# Fitting a helical minibinder to a bacterial UPF0235 protein

The starting design is a 91-residue minibinder that lays two helices against the loops and strands of its target, the bacterial UPF0235 protein HOO96_11730. None of these binders has been made or tested, so every structure and outcome is a prediction.

Target sequence: MRIEVYAKPRAKKSAILGAREGALEVALAAMPVEGAANDELVATLAKALGLRKADVELVRGQGSRTKLVILHGIAEADLRARLDLLSR

Starting design: SKEDLKEDMAILASILYDIVMSIIKIIKGIIELIRVILSGRASRQEIQEVIQDIRDKIRDFIEALKELPQAIIDIRESRRRVAAGGEHHHQ

In silico complex, binder last:
């Protein structure tokens, strides 16, 4: 499944903040150093969505806050359900 | 506290670094766009992708600029708290 992610660095805690305008907003407790922030993003998404890190593929935007991510092994309905649980 | 001031200064330094790196990435993107166009071999889709990357980096720059005012306010408040708590009294 392909999603757009907007990464917000310099957060106190890494977490999925929610969805807005077709993008997933993710807070990262990392400075915007490309490798560390990208690794933290993958870990945050994998943990929050119950996926392996290998199932989270960063395909574009490695040097940008706007990123394109493929989530392997999850359907759109399942993603929506998990995001709804996080928002409660 | 002195630890709060250190953290706030590190956040400001990180924001300033992000601003500078965003500018560099925008410039590199523009250079890449020129190279791609002058090659004469780039598809319309390839050119659009490079332009989109530049737009994304401009957004990153703007967002980092938006963080500056609060970071400056936070430092001023932390400095004030350290000065108030750390000054010697002649009493």
């Amino acid at each position: 499944m392909r999603i757009e992610v907007y990464a917000k660095p310099r957060a106190k805690k890494s977490a999925i903040l929610g969805a807005r305008e077709g993008a997933l907003e993710v807070a990262l407790a990392a400075m915007p150093v490309e490798g560390a922030a990208n690794d933290e993003l993958v870990a945050t998404l994998a943990k929050a969505l119950g996926l392996r890190k290998a199932d989270v593929e960063l395909v574009r935007g490695q040097g940008s806050r706007t990123k394109l991510v493929i989530l392997h092994g999850i359907a759109e309905a399942d993603l929506r359900a998990r995001l709804d649980l996080l928002s409660r | 506290s002195k630890e709060d001031l250190k953290e706030d200064m590190a956040i400001l330094a990180s924001i300033l670094y992000d601003i500078v790196m965003s500018i560099i990435k925008i410039i590199k993107g523009i250079i890449e766009l020129i190279r791609v166009i002058l090659s004469g071999r780039a598809s319309r889709q390839e050119i659009q992708e490079v332009i989109q990357d530049i737009r994304d980096k401009i957004r990153d720059f703007i967002e980092a600029l938006k963080e500056l005012p609060q970071a400056i306010i936070d430092i001023r408040e932390s400095r004030r708290r350290v000065a108030a708590g750390g000054e010697h009294h002649h009493q």

On binder helix 1, S14 and I15 meet target R10, D18 forms salt bridges with target R10 and R65, and K25 reaches target E34 and G63. On helix 2, D53 pairs with target R60, D56 rests against target T66, and R59 lies against target Y6. Farther along, binder D60 sits by target S64 and R65, and binder E67 pairs with the same arginines as D18.

Each candidate edits the parent sequence, meaning the best binder so far, and is compared with it.

## Helix 2 and the target surface around S64 and Y6

D60→N + E63→I ranks worse than the parent sequence. Binder D60 hydrogen-bonds to target S64 and the backbone of target R65, whereas binder E63 only grazes target Y6 and R65. A neutral amide may accept those hydrogen bonds less well than a carboxylate, but the effects of the two edits cannot be separated.

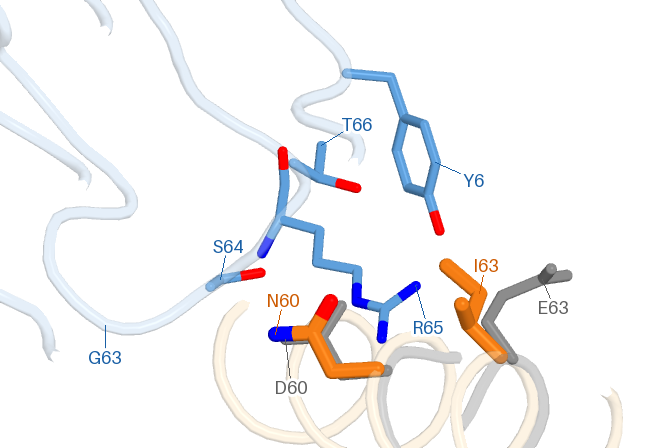
D60→N + E63→I overlaid on the parent's pose, with old side chains in gray, new ones in orange, and target residues including Y6, S64 and R65 in blue. In every panel, a dashed line is a polar contact in that particular model; a bond that most other predictions lack is treated as absent in the text.

E49→L is predicted to be neutral, so the parent sequence stays. Neither glutamate nor leucine keeps a steady hold on the target here, which may be why losing the charge matters little.

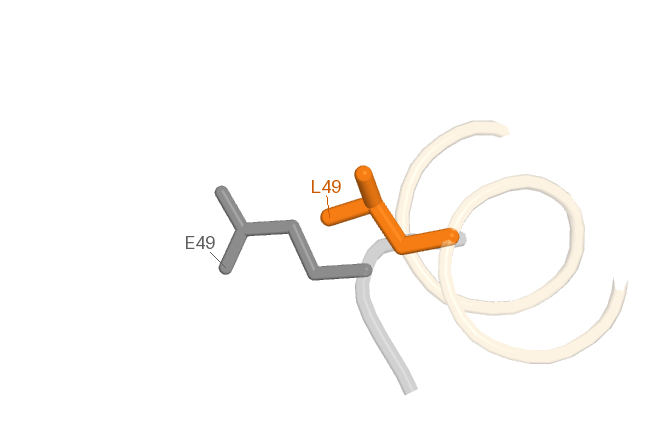
E49→L, with no target residue near enough to draw.

R59→W gives a poorer predicted binder. The arginine lies against target Y6, and the tryptophan cannot be placed reliably. A flexible chain may suit this spot better than a broad, rigid ring.

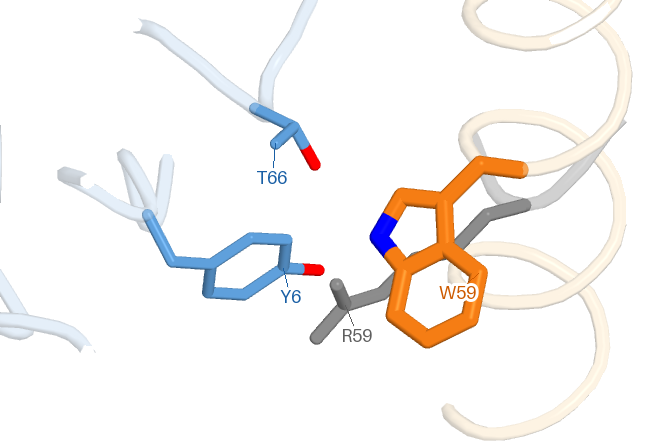
R59→W with target Y6 and T66.

With D56→E, the candidate ranks about the same and is not kept. Aspartate touches target T66. Glutamate preserves the charge on a longer chain, though its position is uncertain.

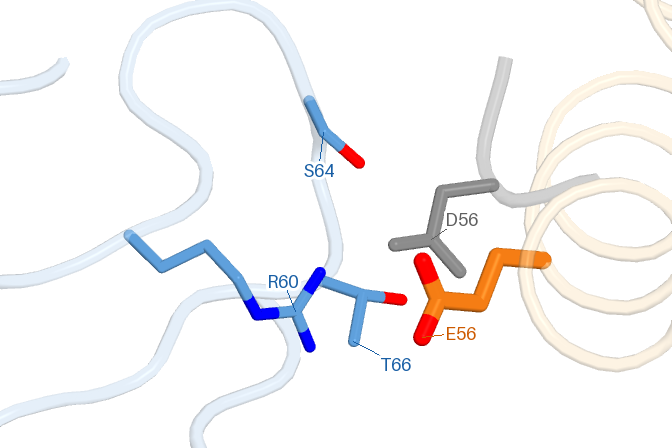
D56→E with target R60, S64 and T66.

## Both helices, around and beyond target R10 and R65

D18→V is predicted to be deleterious. The aspartate pairs with target R10 and R65 and touches target P32. Valine has no dependable placement, but it cannot form salt bridges in any orientation, a likely reason for the loss.

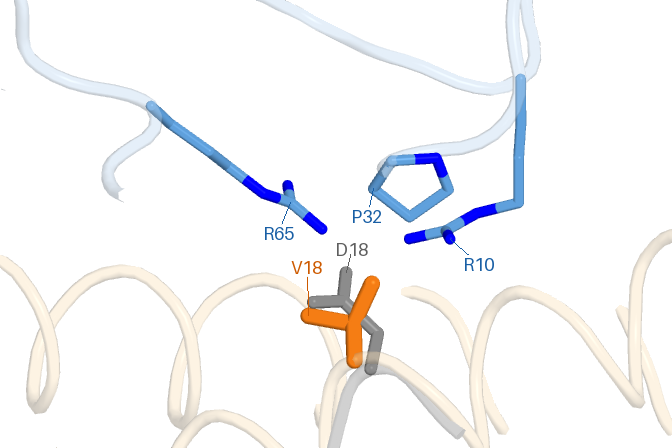
D18→V overlaid on the parent's pose, near target R10, P32 and R65.

V50→I is predicted to be harmless, but offers no gain to carry forward. Valine has no lasting contact with the target, so an extra methyl group plausibly changes little, although the isoleucine's placement is unresolved.

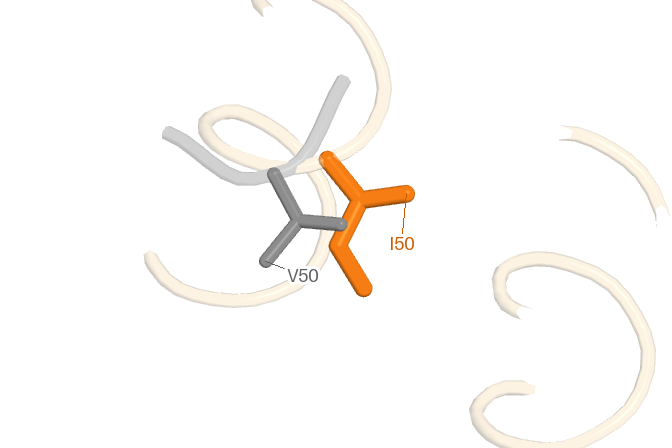
V50→I, with no target residue within drawing distance.

The E67→W candidate ranks worse. It gives up salt bridges to target R10 and R65 for an uncharged ring with no clear position. Tryptophan can stack against arginine, but charge pairing appears more useful here.

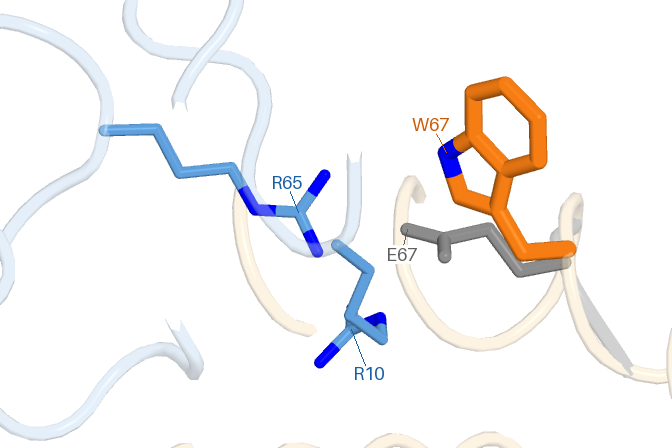
E67→W overlaid on the parent's pose, beside target R10 and R65.

D18→N + D56→S is predicted to be harmful, and neither new side chain is reliably located. Asparagine keeps the shape of binder D18 without the charge that attracts target R10 and R65. That could explain the result, but shortening the side chain next to target T66 may also contribute.

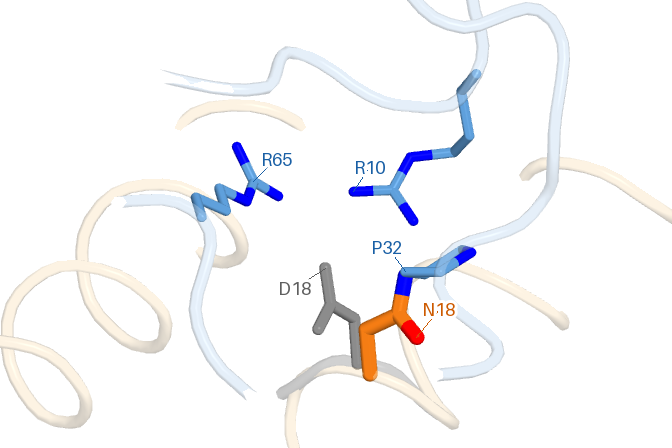
D18→N overlaid on the parent's pose, near target R10, P32 and R65.

D60→E makes a poorer predicted binder. The charge is unchanged, which suggests that the hydrogen bonds to target S64 and the R65 backbone depend on aspartate's shorter reach. Where the glutamate settles is unclear.

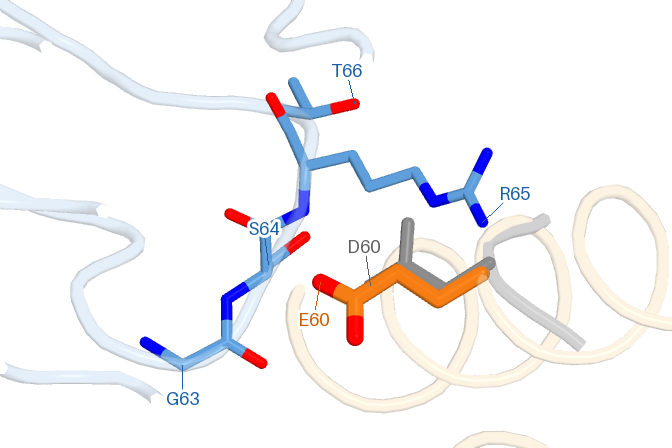
D60→E overlaid on the parent's pose, along target G63 to T66.

For S14→Y, the predicted effect is deleterious. Serine hydrogen-bonds to target R10. Tyrosine, whose placement is doubtful, holds its hydroxyl much farther from the helix and may be too large to do the same job.

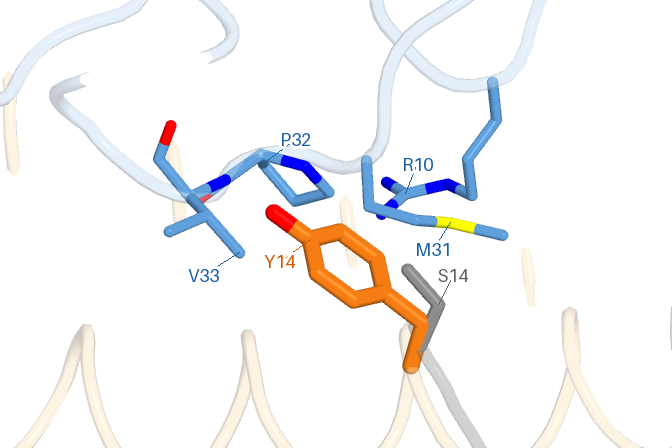
S14→Y overlaid on the parent's pose, near target R10, M31, P32 and V33.

D18→L ranks worse, with no trustworthy position for the leucine. Leucine suits a helix better than valine does, so their shared outcome points to the missing salt bridges with target R10 and R65.

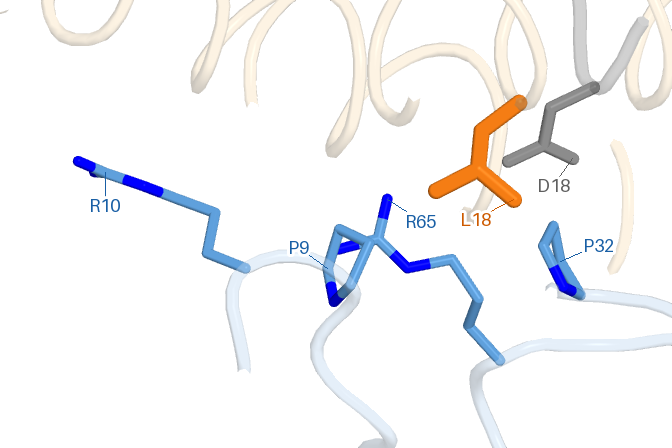
D18→L with target P9, R10, P32 and R65.

## The target's G63 to T66 stretch and its surroundings

Together, R59→F + D60→Y are predicted to be harmful. Aromatic rings of uncertain position replace both the arginine against target Y6 and the aspartate bonded to target S64 and R65. Either edit could be responsible, since other replacements at each position also rank worse.

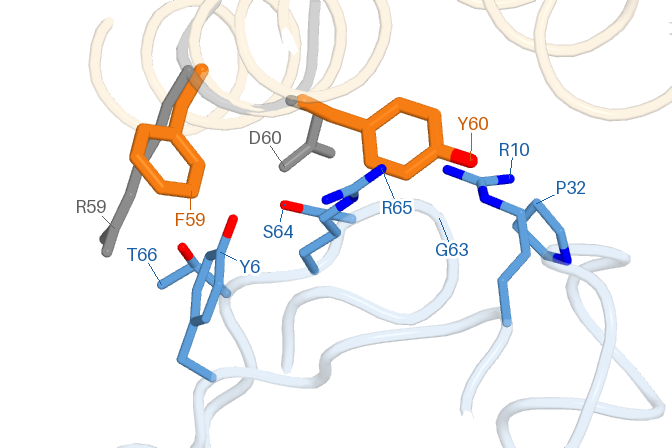
R59→F + D60→Y overlaid on the parent's pose, with target residues including Y6, S64 and R65.

D56→Q yields a poorer predicted binder. The aspartate's contact with target T66 has no clear counterpart for glutamine. Because the similarly sized glutamate is tolerated, losing the charge may be costly, at least in a side chain this long.

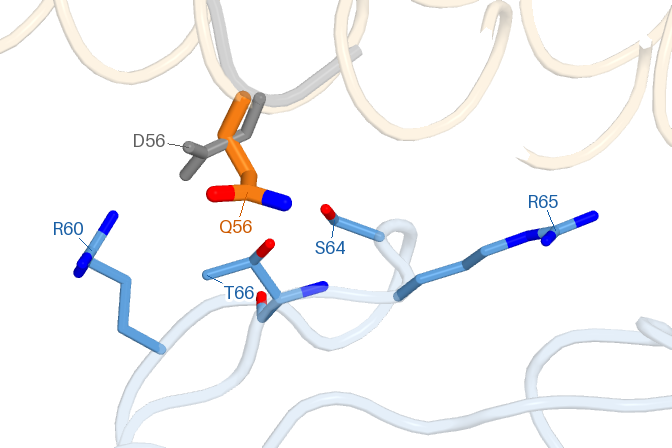
D56→Q overlaid on the parent's pose, near target R60, S64, R65 and T66.

The candidate with I15→E + A64→W ranks worse. Binder I15 leans on target R10, binder A64 just brushes target R65, and neither replacement can be placed with confidence. Lost nonpolar contact and crowding by tryptophan are both possible causes.

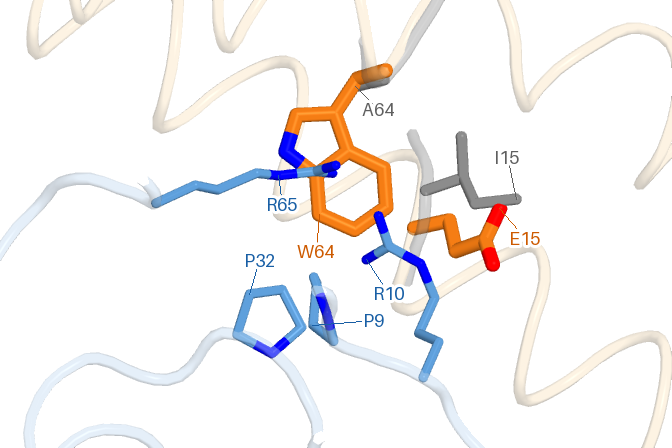
I15→E + A64→W overlaid on the parent's pose, near target P9, R10, P32 and R65.

K57→Y is predicted to be beneficial, and it joins the parent sequence. Lysine makes no consistent contact, while tyrosine settles against target S64. The ring probably adds contact surface along the loop, and removing a positive charge near an arginine-rich site may also help.

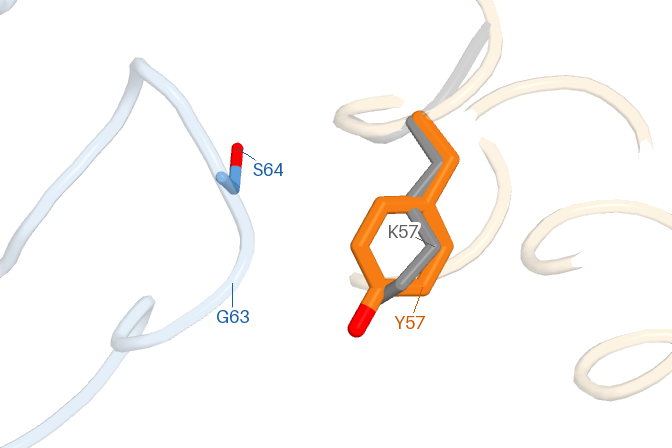
K57→Y with target G63 and S64.

D60→W ranks far worse than this new parent sequence. The aspartate still hydrogen-bonds to target S64 and the R65 backbone, whereas tryptophan finds no well-defined position. A bulky ring probably both forfeits those bonds and crowds the loop.

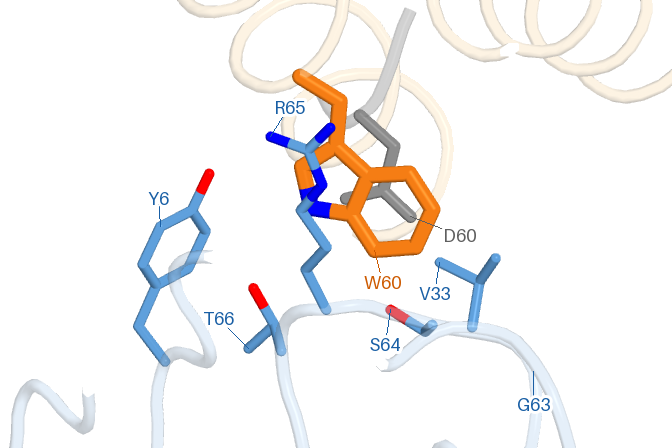
D60→W with target Y6, V33 and G63 to T66.

## Helix 1 and the loops carrying target R10 and M31

D18→E ranks far better and is carried forward alongside Y57. Glutamate keeps the salt bridges to target R10 and R65, though in this candidate it lacks aspartate's contact with target P32. Elsewhere, binder D60 regains a snug fit against target S64 that the parent sequence had lost. The salt-bridge partners alone do not explain so large a gain, but the longer chain may reach them with better geometry.

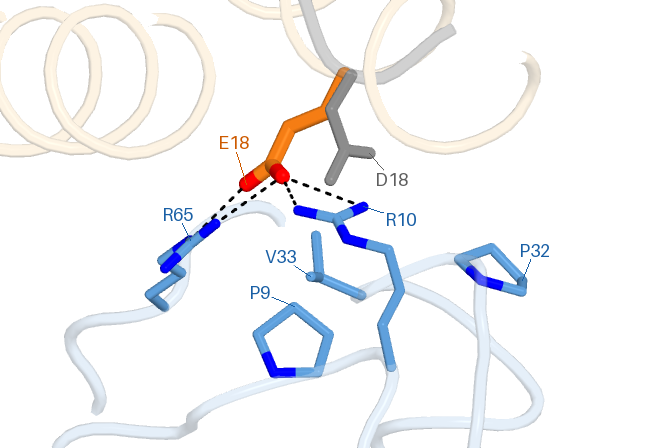
D18→E with target P9, R10, P32, V33 and R65.

The predicted effect of I11→M is neutral, and the parent sequence keeps its isoleucine. Methionine lies against target R10 and M31, which isoleucine only skims. More contact does not always make a better predicted binder.

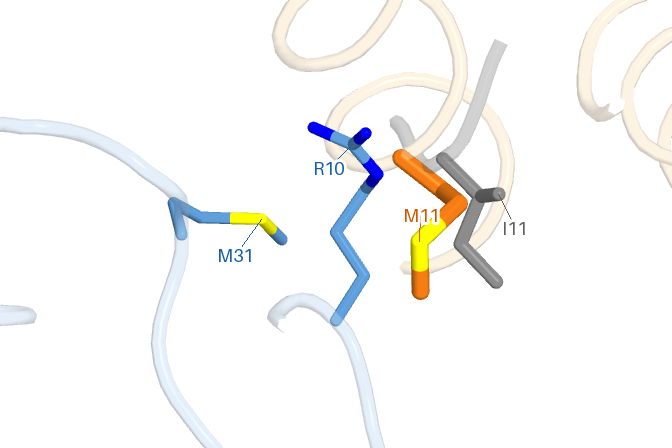
I11→M with target R10 and M31.

## Helix 2 and the strands carrying target Y6 and T66

D56→N + E63→D is predicted to be helpful, and both edits are kept. In the parent sequence, binder D56 now has a salt bridge to target R60 as well as its contact with target T66, and asparagine retains only the latter. Binder D63 gains a hydrogen bond to target Y6, which the longer glutamate scarcely touches. That bond may outweigh the lost salt bridge, but neither edit is assessed alone, so the credit belongs to the pair.

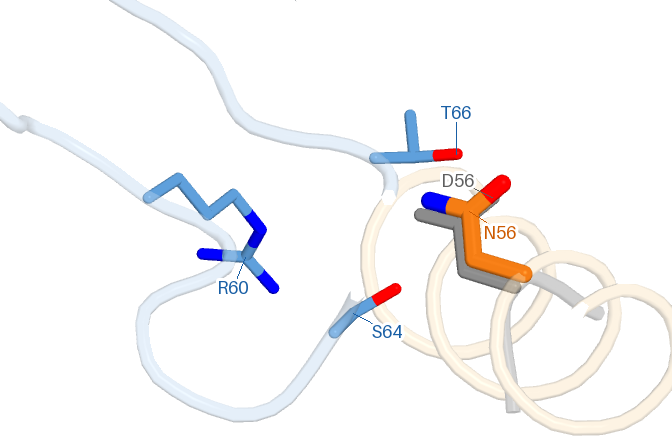
D56→N with target R60, S64 and T66.

## The whole interface

The best design carries D18→E + D56→N + K57→Y + E63→D. It ranks far better than the starting design, and its interface is predicted with confidence.

Final design: SKEDLKEDMAILASILYEIVMSIIKIIKGIIELIRVILSGRASRQEIQEVIQDIRNYIRDFIDALKELPQAIIDIRESRRRVAAGGEHHHQ

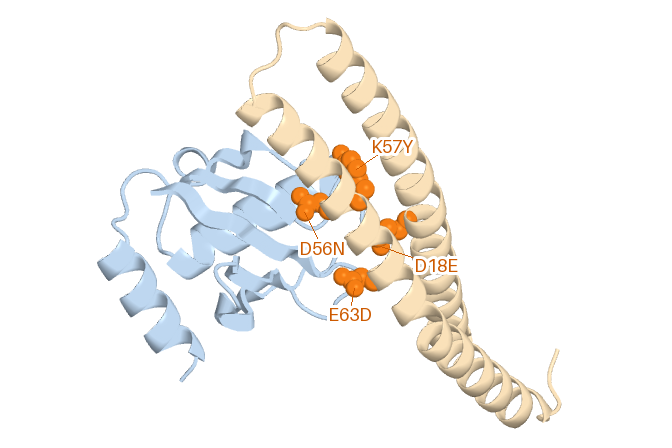
The final complex, with the target in pale blue, the binder in pale orange, and side chains that differ from the start as orange spheres.

The predictions favor acidic side chains facing target R10 and R65, with glutamate at binder positions 18 and 67. Beside them, binder S14 offers target R10 a small hydrogen-bonding partner, and binder I15 gives it a nonpolar surface. At the target loop holding S64 and R65, they favor aspartate at binder position 60 and tyrosine at 57. Length matters as well as charge: exchanging aspartate for glutamate ranks far better at 18 and worse at 60.

Along the strands, the favored binder presents R59 and D63 to target Y6, and N56 to target T66, with N56 and D63 supported only as a pair. In the final model, binder D53 and E49 both pair with target R60, and binder K25 hydrogen-bonds to the backbone of target G63. The value of these contacts is less certain, since D53 and K25 are never edited and E49 is replaceable in the starting design.

The predictions argue against removing the charge at binder position 18 or 67, lengthening the side chain at 60, putting glutamine at 56, or placing large aromatic rings at 14, 59, 60 or 67. The ring they do favor, Y57, adds a contact without displacing an existing one.